Tuning a nanobody against a helix-turn-helix type 11 protein

The surface this nanobody covers runs from a helix lined with glutamine, arginine, leucine and methionine side chains to neighbouring strands and a glycine-rich loop. It belongs to a helix-turn-helix type 11 domain-containing protein from Actinomycetota. Nothing here rests on a binding measurement: every structure and every effect is predicted.

Target sequence: MNRTARLYALVEELRAAAPRPLTVAALAARFEISTRTVQRDLQALMQTGVPVRTTPGRGGGWSIAPEMTLPRSTSPPMKPRH

Starting nanobody: QVQLVETGGGLVQAGGSLRLSCATSGFSISDAFVGWYRQAPGKERELVASITINGSTNYADSVKGRFTISRDNAKNTISLEMNSLKPDDTAVYYCNIHRFDGSAYSNWGQGTQVTVSS

Computed backbone of the complex, before any changes:
Amino acid sequence: MNRTARLYALVEELRAAAPRPLTVAALAARFEISTRTVQRDLQALMQTGVPVRTTPGRGGGWSIAPEMTLPRSTSPPMKPRH
Amino acid sequence: QVQLVETGGGLVQAGGSLRLSCATSGFSISDAFVGWYRQAPGKERELVASITINGSTNYADSVKGRFTISRDNAKNTISLEMNSLKPDDTAVYYCNIHRFDGSAYSNWGQGTQVTVSS
């Protein structure tokens, strides 16, 4: 899986799990990559503006924060067909 | 407990400069993604400058060449030097820190207001 496809898949995993956070270890296991690679991918997502948050402690991890968009605006450019 | 305190905001004329500072307590910033974000009224919070755990910096196109982010791991501080300020830079500025070891999570503080008048 190339990096661009992996970044998209990582966002989809975080969206599918929301509101439950996923750990770096869980993401590494799911994609069969190192935890360091997951860390790099999460940083790349943050630098492109993906709204992530972290929750500390047992049961914590990484999640997608709800997008705070205007109620009637057409929103994300990556929205697929219905 | 983890705390983030932003300082250095204020009212400045267009073309002026400000230096924002973020003091952190309760954890080290050396194993973290750190960044400065801003939120103007009616807009979404946006990342304007960041440093990765390996020290690589990135800037939003709107601030490139004008803003400089820095990190002092020994002092647990993050700074944003803002030059050539424009009215469009008016916003509340927040620092944020994302750790990867799961021991702490990012918090949003009150932020610091930057107001640029023409």

Residues are numbered sequentially along each chain, without an antibody numbering scheme. Target residues are always marked as such, and all others belong to the nanobody. Each trial alters the incumbent, the best design so far, and is compared with it.

Trial 1 is p.Phe100Ile/p.Ser106Asn, both in CDR3. Phe100 nestles among target Gln39, Leu42, Gln43, Met46 and Trp62, while Ser106 grazes target Arg53 and Thr54. Predicted binding is reduced, and the starting design stays. The variant cannot be placed reliably on the target, so its contacts are unknown. Isoleucine is hydrophobic but branched and smaller, and may fill the site less well than a flat ring.

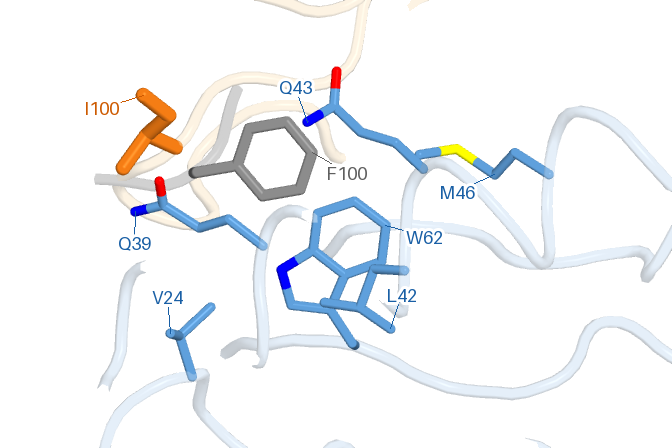
The p.Phe100Ile change overlaid on the incumbent's pose near target Leu42, Met46 and Trp62, with the old side chain gray, the new one orange and target residues blue. The close-ups each come from a single predicted structure, whose polar contacts are dashed; some don't hold up in repeat predictions, and the text doesn't count them.

Trial 2, p.His98Phe/p.Phe100Tyr, alters two CDR3 residues that both rest against target Met46 and Trp62. The pair reduces predicted binding and is dropped. No dependable complex emerges. Tyrosine keeps the ring at 100, but its hydroxyl may lack room or a partner in this largely nonpolar spot; Phe98 could also be responsible.

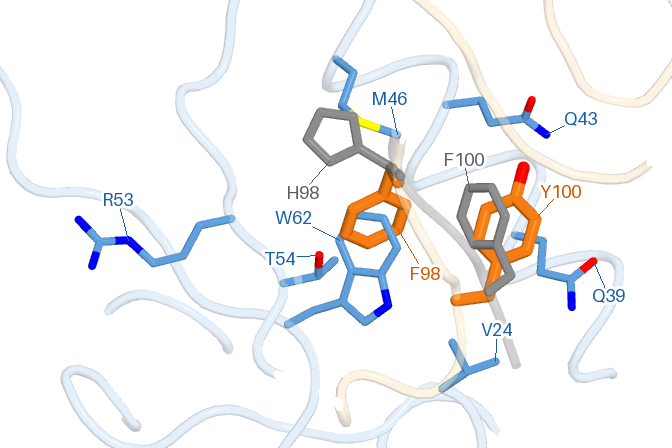
The p.His98Phe/p.Phe100Tyr changes on the incumbent's pose, beside target Met46 and Trp62.

Trial 3 brings p.Phe33His/p.Ser50His/p.Ser103Tyr. In CDR1, Phe33 lies against target Gln43, Met46 and Gln47. Ser50 in CDR2 hydrogen-bonds to target Gln47, and Ser103 in CDR3 brushes target Pro56. With predicted binding reduced, the incumbent stands. The variant's position is uncertain, but histidine offers a more polar surface at 33, and the rings at 50 and 103 may crowd places that held small serines.

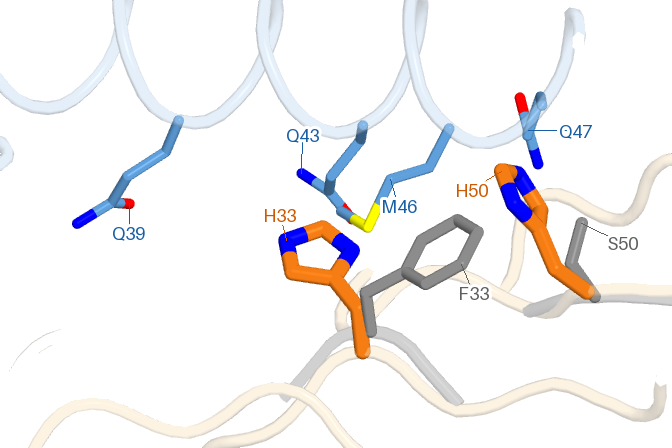
The p.Phe33His/p.Ser50His changes on the incumbent's pose, near target Gln43, Met46 and Gln47.

In trial 4, p.Asn58Asp/p.Phe100Tyr/p.Ser106Asp changes a CDR2 contact with target Gln47, the ring beside target Met46 and Trp62, and a light contact with target Arg53 and Thr54. Predicted binding is again reduced, so none is kept. Without a trustworthy model, the cause could be the tyrosine hydroxyl or the cost of drawing two new negative charges out of water.

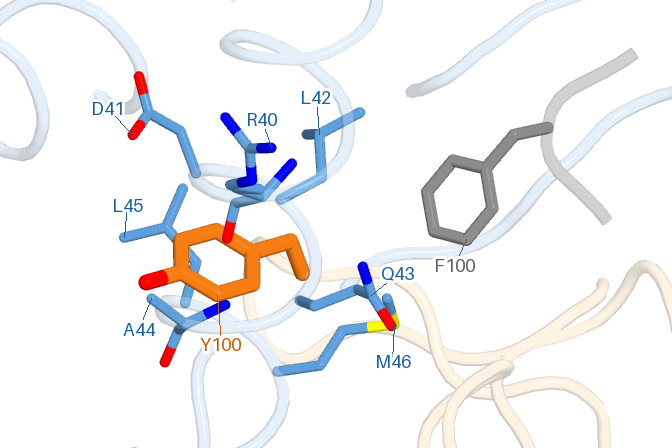
The p.Phe100Tyr change on the incumbent's pose, with target Leu42, Gln43 and Met46.

Trial 5 tests p.Phe33Tyr/p.Ser50Met/p.Tyr105Leu. Phe33 and Ser50 both meet target Gln47, while Tyr105 in CDR3 leans on target Thr54 and Pro56. The result is reduced predicted binding, and the set is discarded. The variant finds no convincing placement. Methionine cannot reproduce the hydrogen bonding of a serine hydroxyl, which is one plausible cost among the three changes.

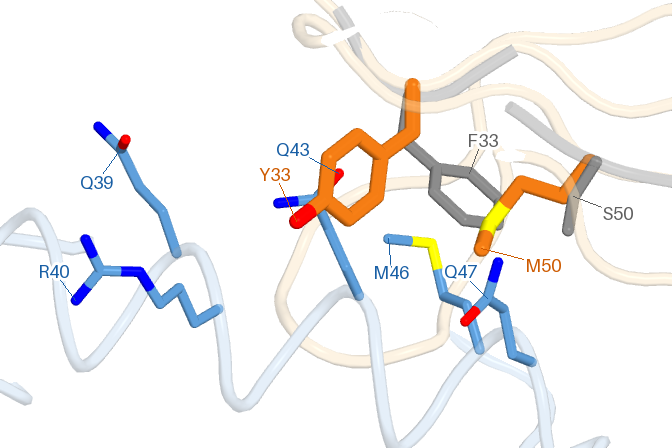
The p.Phe33Tyr/p.Ser50Met changes on the incumbent's pose, facing target Gln43, Met46 and Gln47.

Trial 6 is p.Ser50Thr/p.Arg99Thr. Ser50 makes the hydrogen bond to target Gln47, and Arg99 in CDR3 only skims target Thr54 and Trp62. Predicted binding is reduced, leaving the starting design in place. The binding mode is unresolved. Threonine retains a hydroxyl, but its extra methyl may disturb a close fit at 50, or losing Arg99 may unsettle the loop.

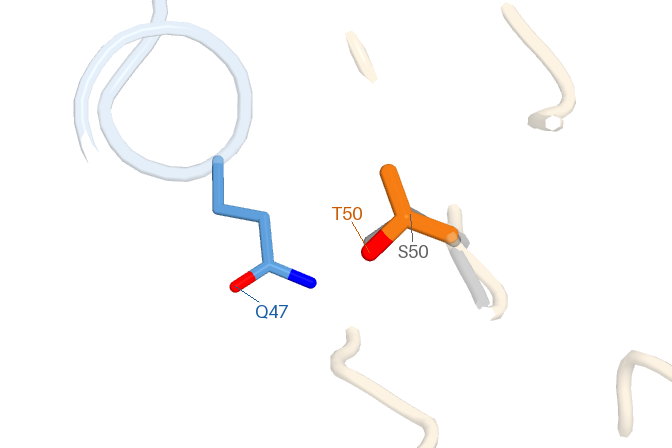
The p.Ser50Thr change on the incumbent's pose, next to target Gln47.

Trial 7 combines p.Ile53Phe/p.Ser103Pro/p.Ala104Gly. Ile53 in CDR2 rests on target Gln43 and hydrogen-bonds to it through the backbone. Ser103 grazes target Pro56, and Ala104 grazes target Thr54 and Pro56. Predicted binding is improved, and all three changes enter the incumbent.

Phe53 keeps the backbone bond and spreads across target Arg36, Gln39, Arg40 and Gln43. Pro103 sits against target Pro56 and Gly60, while Gly104 makes only light contact. Elsewhere, Asp31 gains a salt bridge with target Arg36, and Ser56 a backbone hydrogen bond to target Gln47. An aromatic face suits the long stems and flat tips of arginine and glutamine, and proline followed by glycine may favor a well-fitting turn, though the credit cannot be divided.

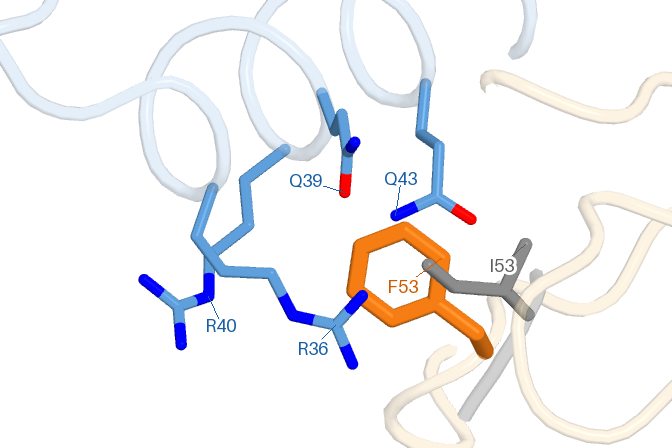
The p.Ile53Phe change among target Arg36, Gln39, Arg40 and Gln43.

Trial 8 applies p.Pro103Thr/p.Tyr105Glu. Both original residues lie against target Pro56, and Pro103 also meets target Gly60. Predicted binding is greatly reduced, and the incumbent is retained. No reliable arrangement is found. Threonine may loosen a turn that proline restrains, while glutamate brings a charge to an uncharged patch.

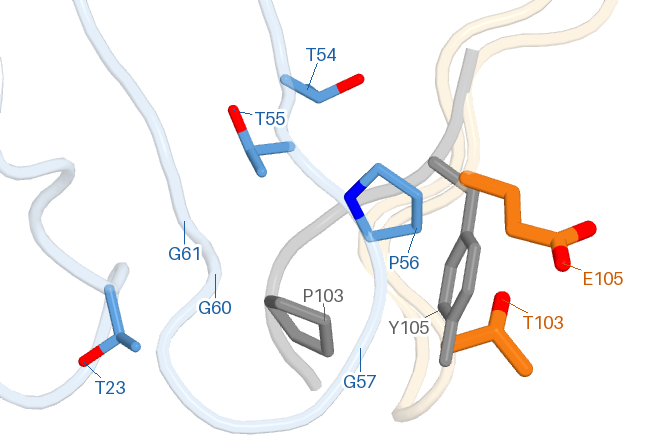
The p.Pro103Thr/p.Tyr105Glu changes on the incumbent's pose, by target Thr54, Pro56 and Gly60.

Trial 9 is p.Phe53Arg/p.Gly104Ser. Phe53 covers target Arg36, Gln39, Arg40 and Gln43, and Gly104 brushes target Thr54, Pro56 and Trp62. The pair is rejected, with predicted binding sharply reduced. Its contacts cannot be established, but an arginine facing two target arginines probably meets repulsion. Serine may also restrict the CDR3 turn.

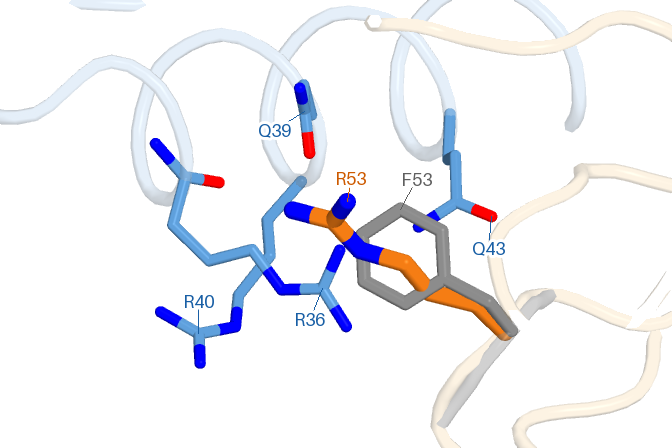
The p.Phe53Arg change on the incumbent's pose, opposite target Arg36 and Arg40.

Trial 10 introduces p.Asp31Trp/p.Phe33Trp/p.Asn58Ser. Asp31 in CDR1 pairs with target Arg36, Phe33 lies along target Gln43, Met46 and Gln47, and Asn58 touches target Gln47. Predicted binding is much reduced, and the incumbent holds. The complex becomes too uncertain to inspect. Tryptophan cannot form the salt bridge at 31 and may be too bulky at 33.

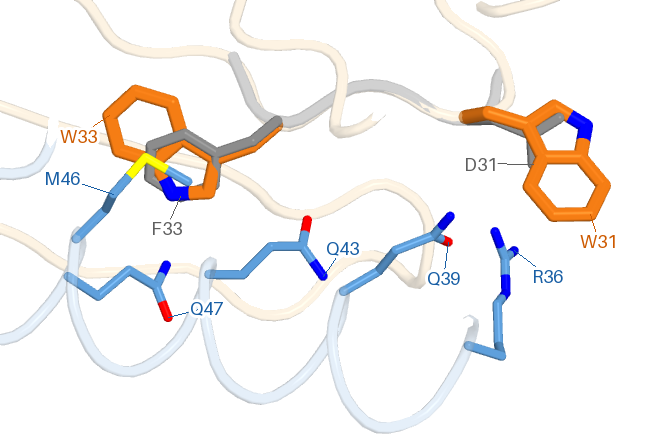
The p.Asp31Trp/p.Phe33Trp changes on the incumbent's pose, near target Arg36, Gln43, Met46 and Gln47.

In trial 11, p.Thr52Gly/p.Phe100Asp replaces a CDR2 residue resting on target Gln43 and the ring that reaches target Leu42, Met46 and Trp62. This greatly reduces predicted binding and is not carried forward. No credible placement remains. Glycine removes the side chain at 52, and aspartate would put a small charged group in hydrophobic surroundings, probably at considerable cost.

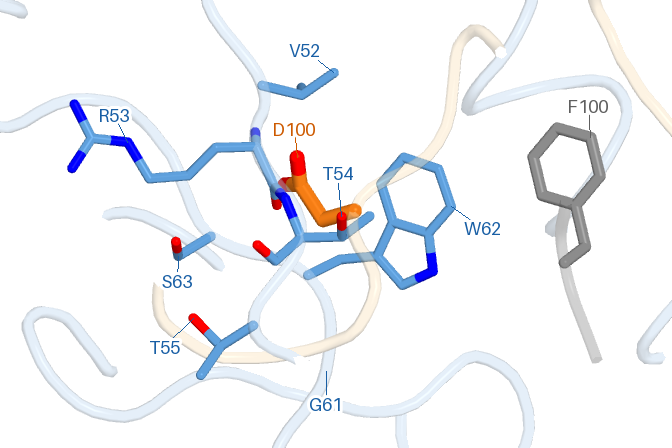
The p.Phe100Asp change on the incumbent's pose, with target Val52, Thr54 and Trp62.

Trial 12 is p.Ser56Asn/p.Asn58Ser, both in CDR2. Ser56 has a backbone hydrogen bond to target Gln47, and Asn58 lies against that same residue. Predicted binding is improved, making this the new incumbent. Asn56 and Ser58 preserve those interactions, while Tyr105 loses its close contact with target Pro56, so the contacts do not explain the gain. Ser58 also appeared in trial 10, which points suspicion there toward the tryptophans.

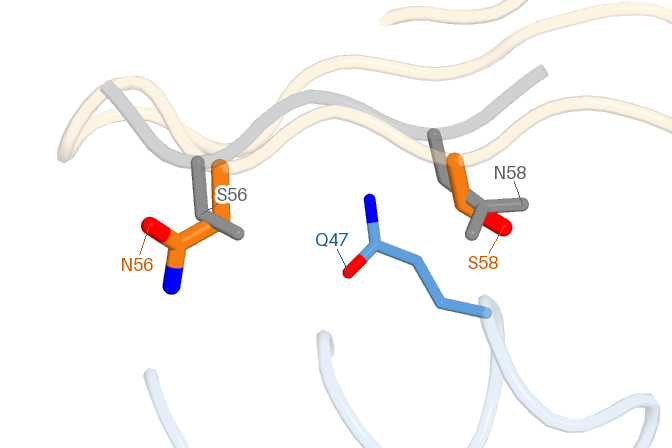
The p.Ser56Asn/p.Asn58Ser changes beside target Gln47.

Trial 13 tests p.Phe53Leu/p.Ser106Leu. Phe53 spans the patch between target Arg36 and Gln43, and Ser106 now makes a backbone hydrogen bond to target Thr54. Predicted binding is strongly reduced, so both residues stay as they were. The variant's orientation is in doubt. Leucine probably covers the arginines less well than a ring, and extra bulk at 106 might displace the backbone.

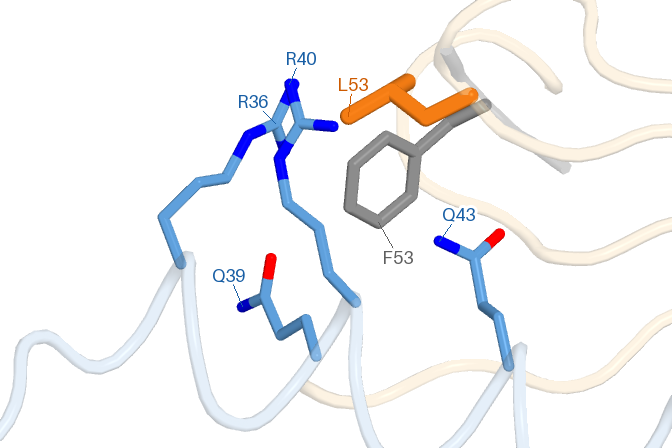
The p.Phe53Leu change on the incumbent's pose, among target Arg36, Gln39, Arg40 and Gln43.

Trial 14, p.Phe53Asp/p.Phe100Tyr, alters the ring over target Arg36 and Arg40 and the ring against target Leu42, Met46 and Trp62. A large reduction in predicted binding rules the pair out. No dependable model results. Aspartate complements the arginines' charge but gives up the broad contact surface. Tyr100 has accompanied losses twice before, however, so Asp53 cannot be judged separately.

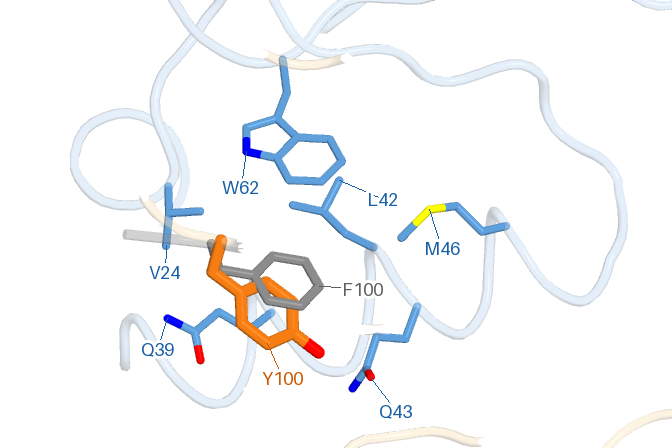
The p.Phe100Tyr change on the incumbent's pose, near target Val24, Leu42, Met46 and Trp62.

Trial 15 makes p.Phe53Gly/p.Ser106Ala, at the ring covering target Arg36, Gln39, Arg40 and Gln43 and at the serine bonded to target Thr54. Predicted binding is greatly reduced, and the incumbent carries on. The variant cannot be positioned with confidence. Both backbone hydrogen bonds remain chemically possible, so the missing ring and a looser CDR2 are plausible causes, although the serine hydroxyl may matter too.

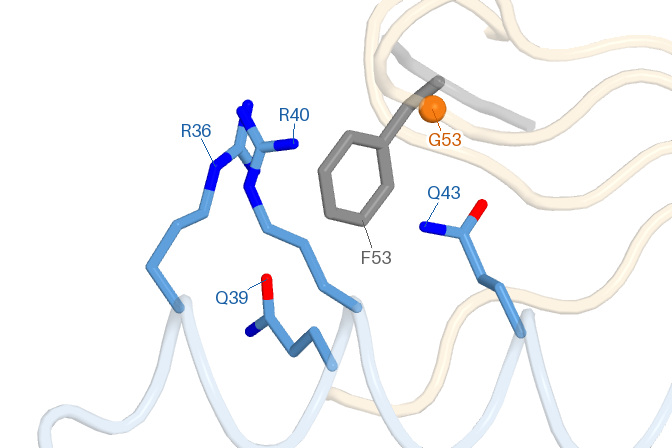
The p.Phe53Gly change on the incumbent's pose, facing target Arg36, Gln39, Arg40 and Gln43.

Trial 16 is p.Asn54Asp/p.His98Lys. Asn54 in CDR2 only grazes target Arg40 and Gln43, while His98 rests against target Met46 and Trp62. The pair improves predicted binding and joins the incumbent.

Asp54 forms a salt bridge with target Arg40, Lys98 keeps both of histidine's partners, and Pro103 gains a backbone-to-backbone hydrogen bond with target Gly61. Aspartate adds a complementary charge with almost no change in shape, leaving the neighbouring Phe53 in place. Lysine's flexible hydrocarbon stem can lie along methionine and tryptophan. Either change, or both, could account for the gain.

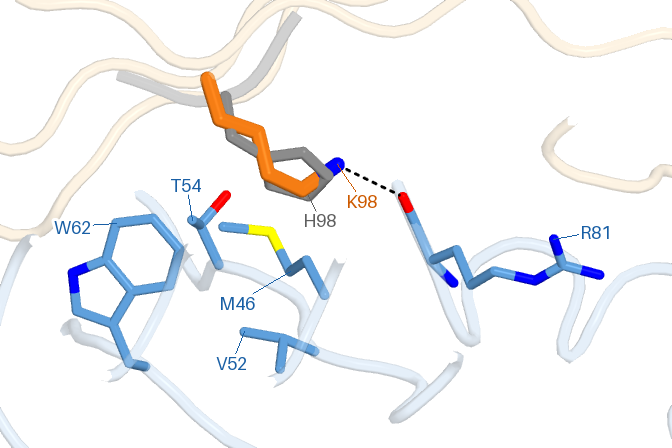
The p.His98Lys change with target Met46, Trp62 and Arg81.

Trial 17 tries p.Ser28Thr/p.Tyr105Ser. Ser28 in CDR1 has no lasting contact with the target, and Tyr105 by now only brushes target Thr54. Predicted binding is essentially unchanged, and the changes are not adopted. Thr28 likewise makes no stable contact, Ser105 still skims target Thr54, and framework Tyr37 picks up a contact with target Pro80. The ring at 105 seems to contribute little at this stage.

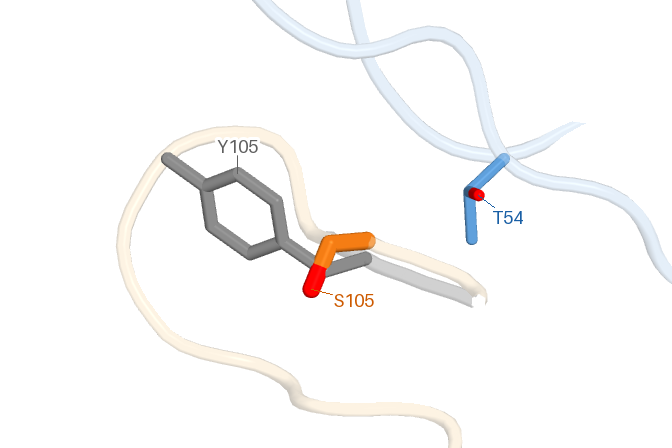
The p.Tyr105Ser change next to target Thr54.

Trial 18 combines p.Ser50Thr/p.Phe53Lys/p.Phe100Arg. Ser50 hydrogen-bonds to target Gln47, Phe53 covers target Arg36 and Arg40, and Phe100 nestles against target Leu42, Met46 and Trp62. Predicted binding is severely reduced, and the incumbent remains. The variant has no reliable placement. Lysine probably repels the arginines, while arginine at 100 would bury a charge in a largely nonpolar site.

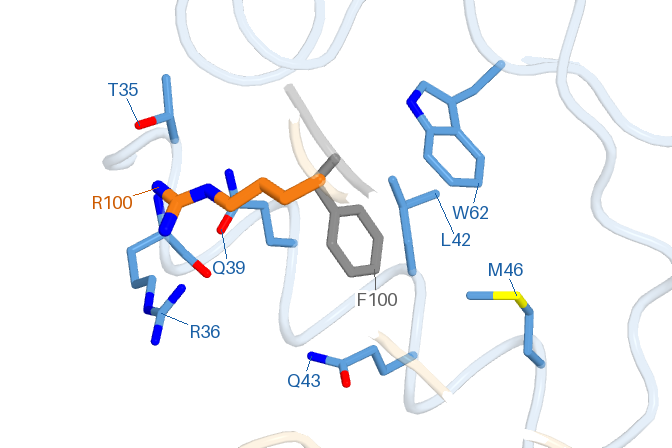
The p.Ser50Thr/p.Phe53Lys/p.Phe100Arg variant on the incumbent's pose, showing position 100 near target Leu42, Met46 and Trp62.

The best design overall is the one from trial 16, carrying p.Ile53Phe/p.Asn54Asp/p.Ser56Asn/p.Asn58Ser/p.His98Lys/p.Ser103Pro/p.Ala104Gly. Its predicted binding is greatly improved over the start, and its interface is modelled with confidence.

Final nanobody: QVQLVETGGGLVQAGGSLRLSCATSGFSISDAFVGWYRQAPGKERELVASITFDGNTSYADSVKGRFTISRDNAKNTISLEMNSLKPDDTAVYYCNIKRFDGPGYSNWGQGTQVTVSS

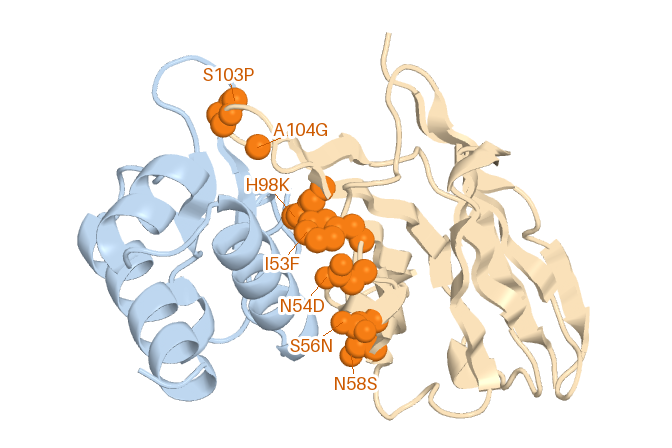
The whole final complex, with the target pale blue, the nanobody pale orange and side chains that differ from the start as orange spheres.

The predictions favor three phenylalanines along the target's helix: Phe100 against target Leu42, Met46 and Trp62, Phe33 over target Gln43, Met46 and Gln47, and Phe53 across target Arg36, Gln39, Arg40 and Gln43. Acidic side chains flank them, with Asp31 meeting target Arg36 and Asp54 meeting target Arg40. Small, neutral polar residues suit the two neighbouring glutamines, with Thr52 at target Gln43 and Ser50, Asn56 and Ser58 around target Gln47. In CDR3, Lys98 lies against target Met46 and Trp62, and Pro103, followed by Gly104, fits against target Pro56, Gly60 and Gly61. Positions 28 and 105 appear to allow some latitude.

The predictions discourage positive charge or a lost ring at 53, any of the tested replacements for Phe100 or Phe33, even tyrosine, anything larger than serine at 50, and giving up Asp31 or Pro103. Every variant altering Ser106 also fares worse. Because each trial changes several residues together, these preferences are inferred from combinations and are not established for any single position.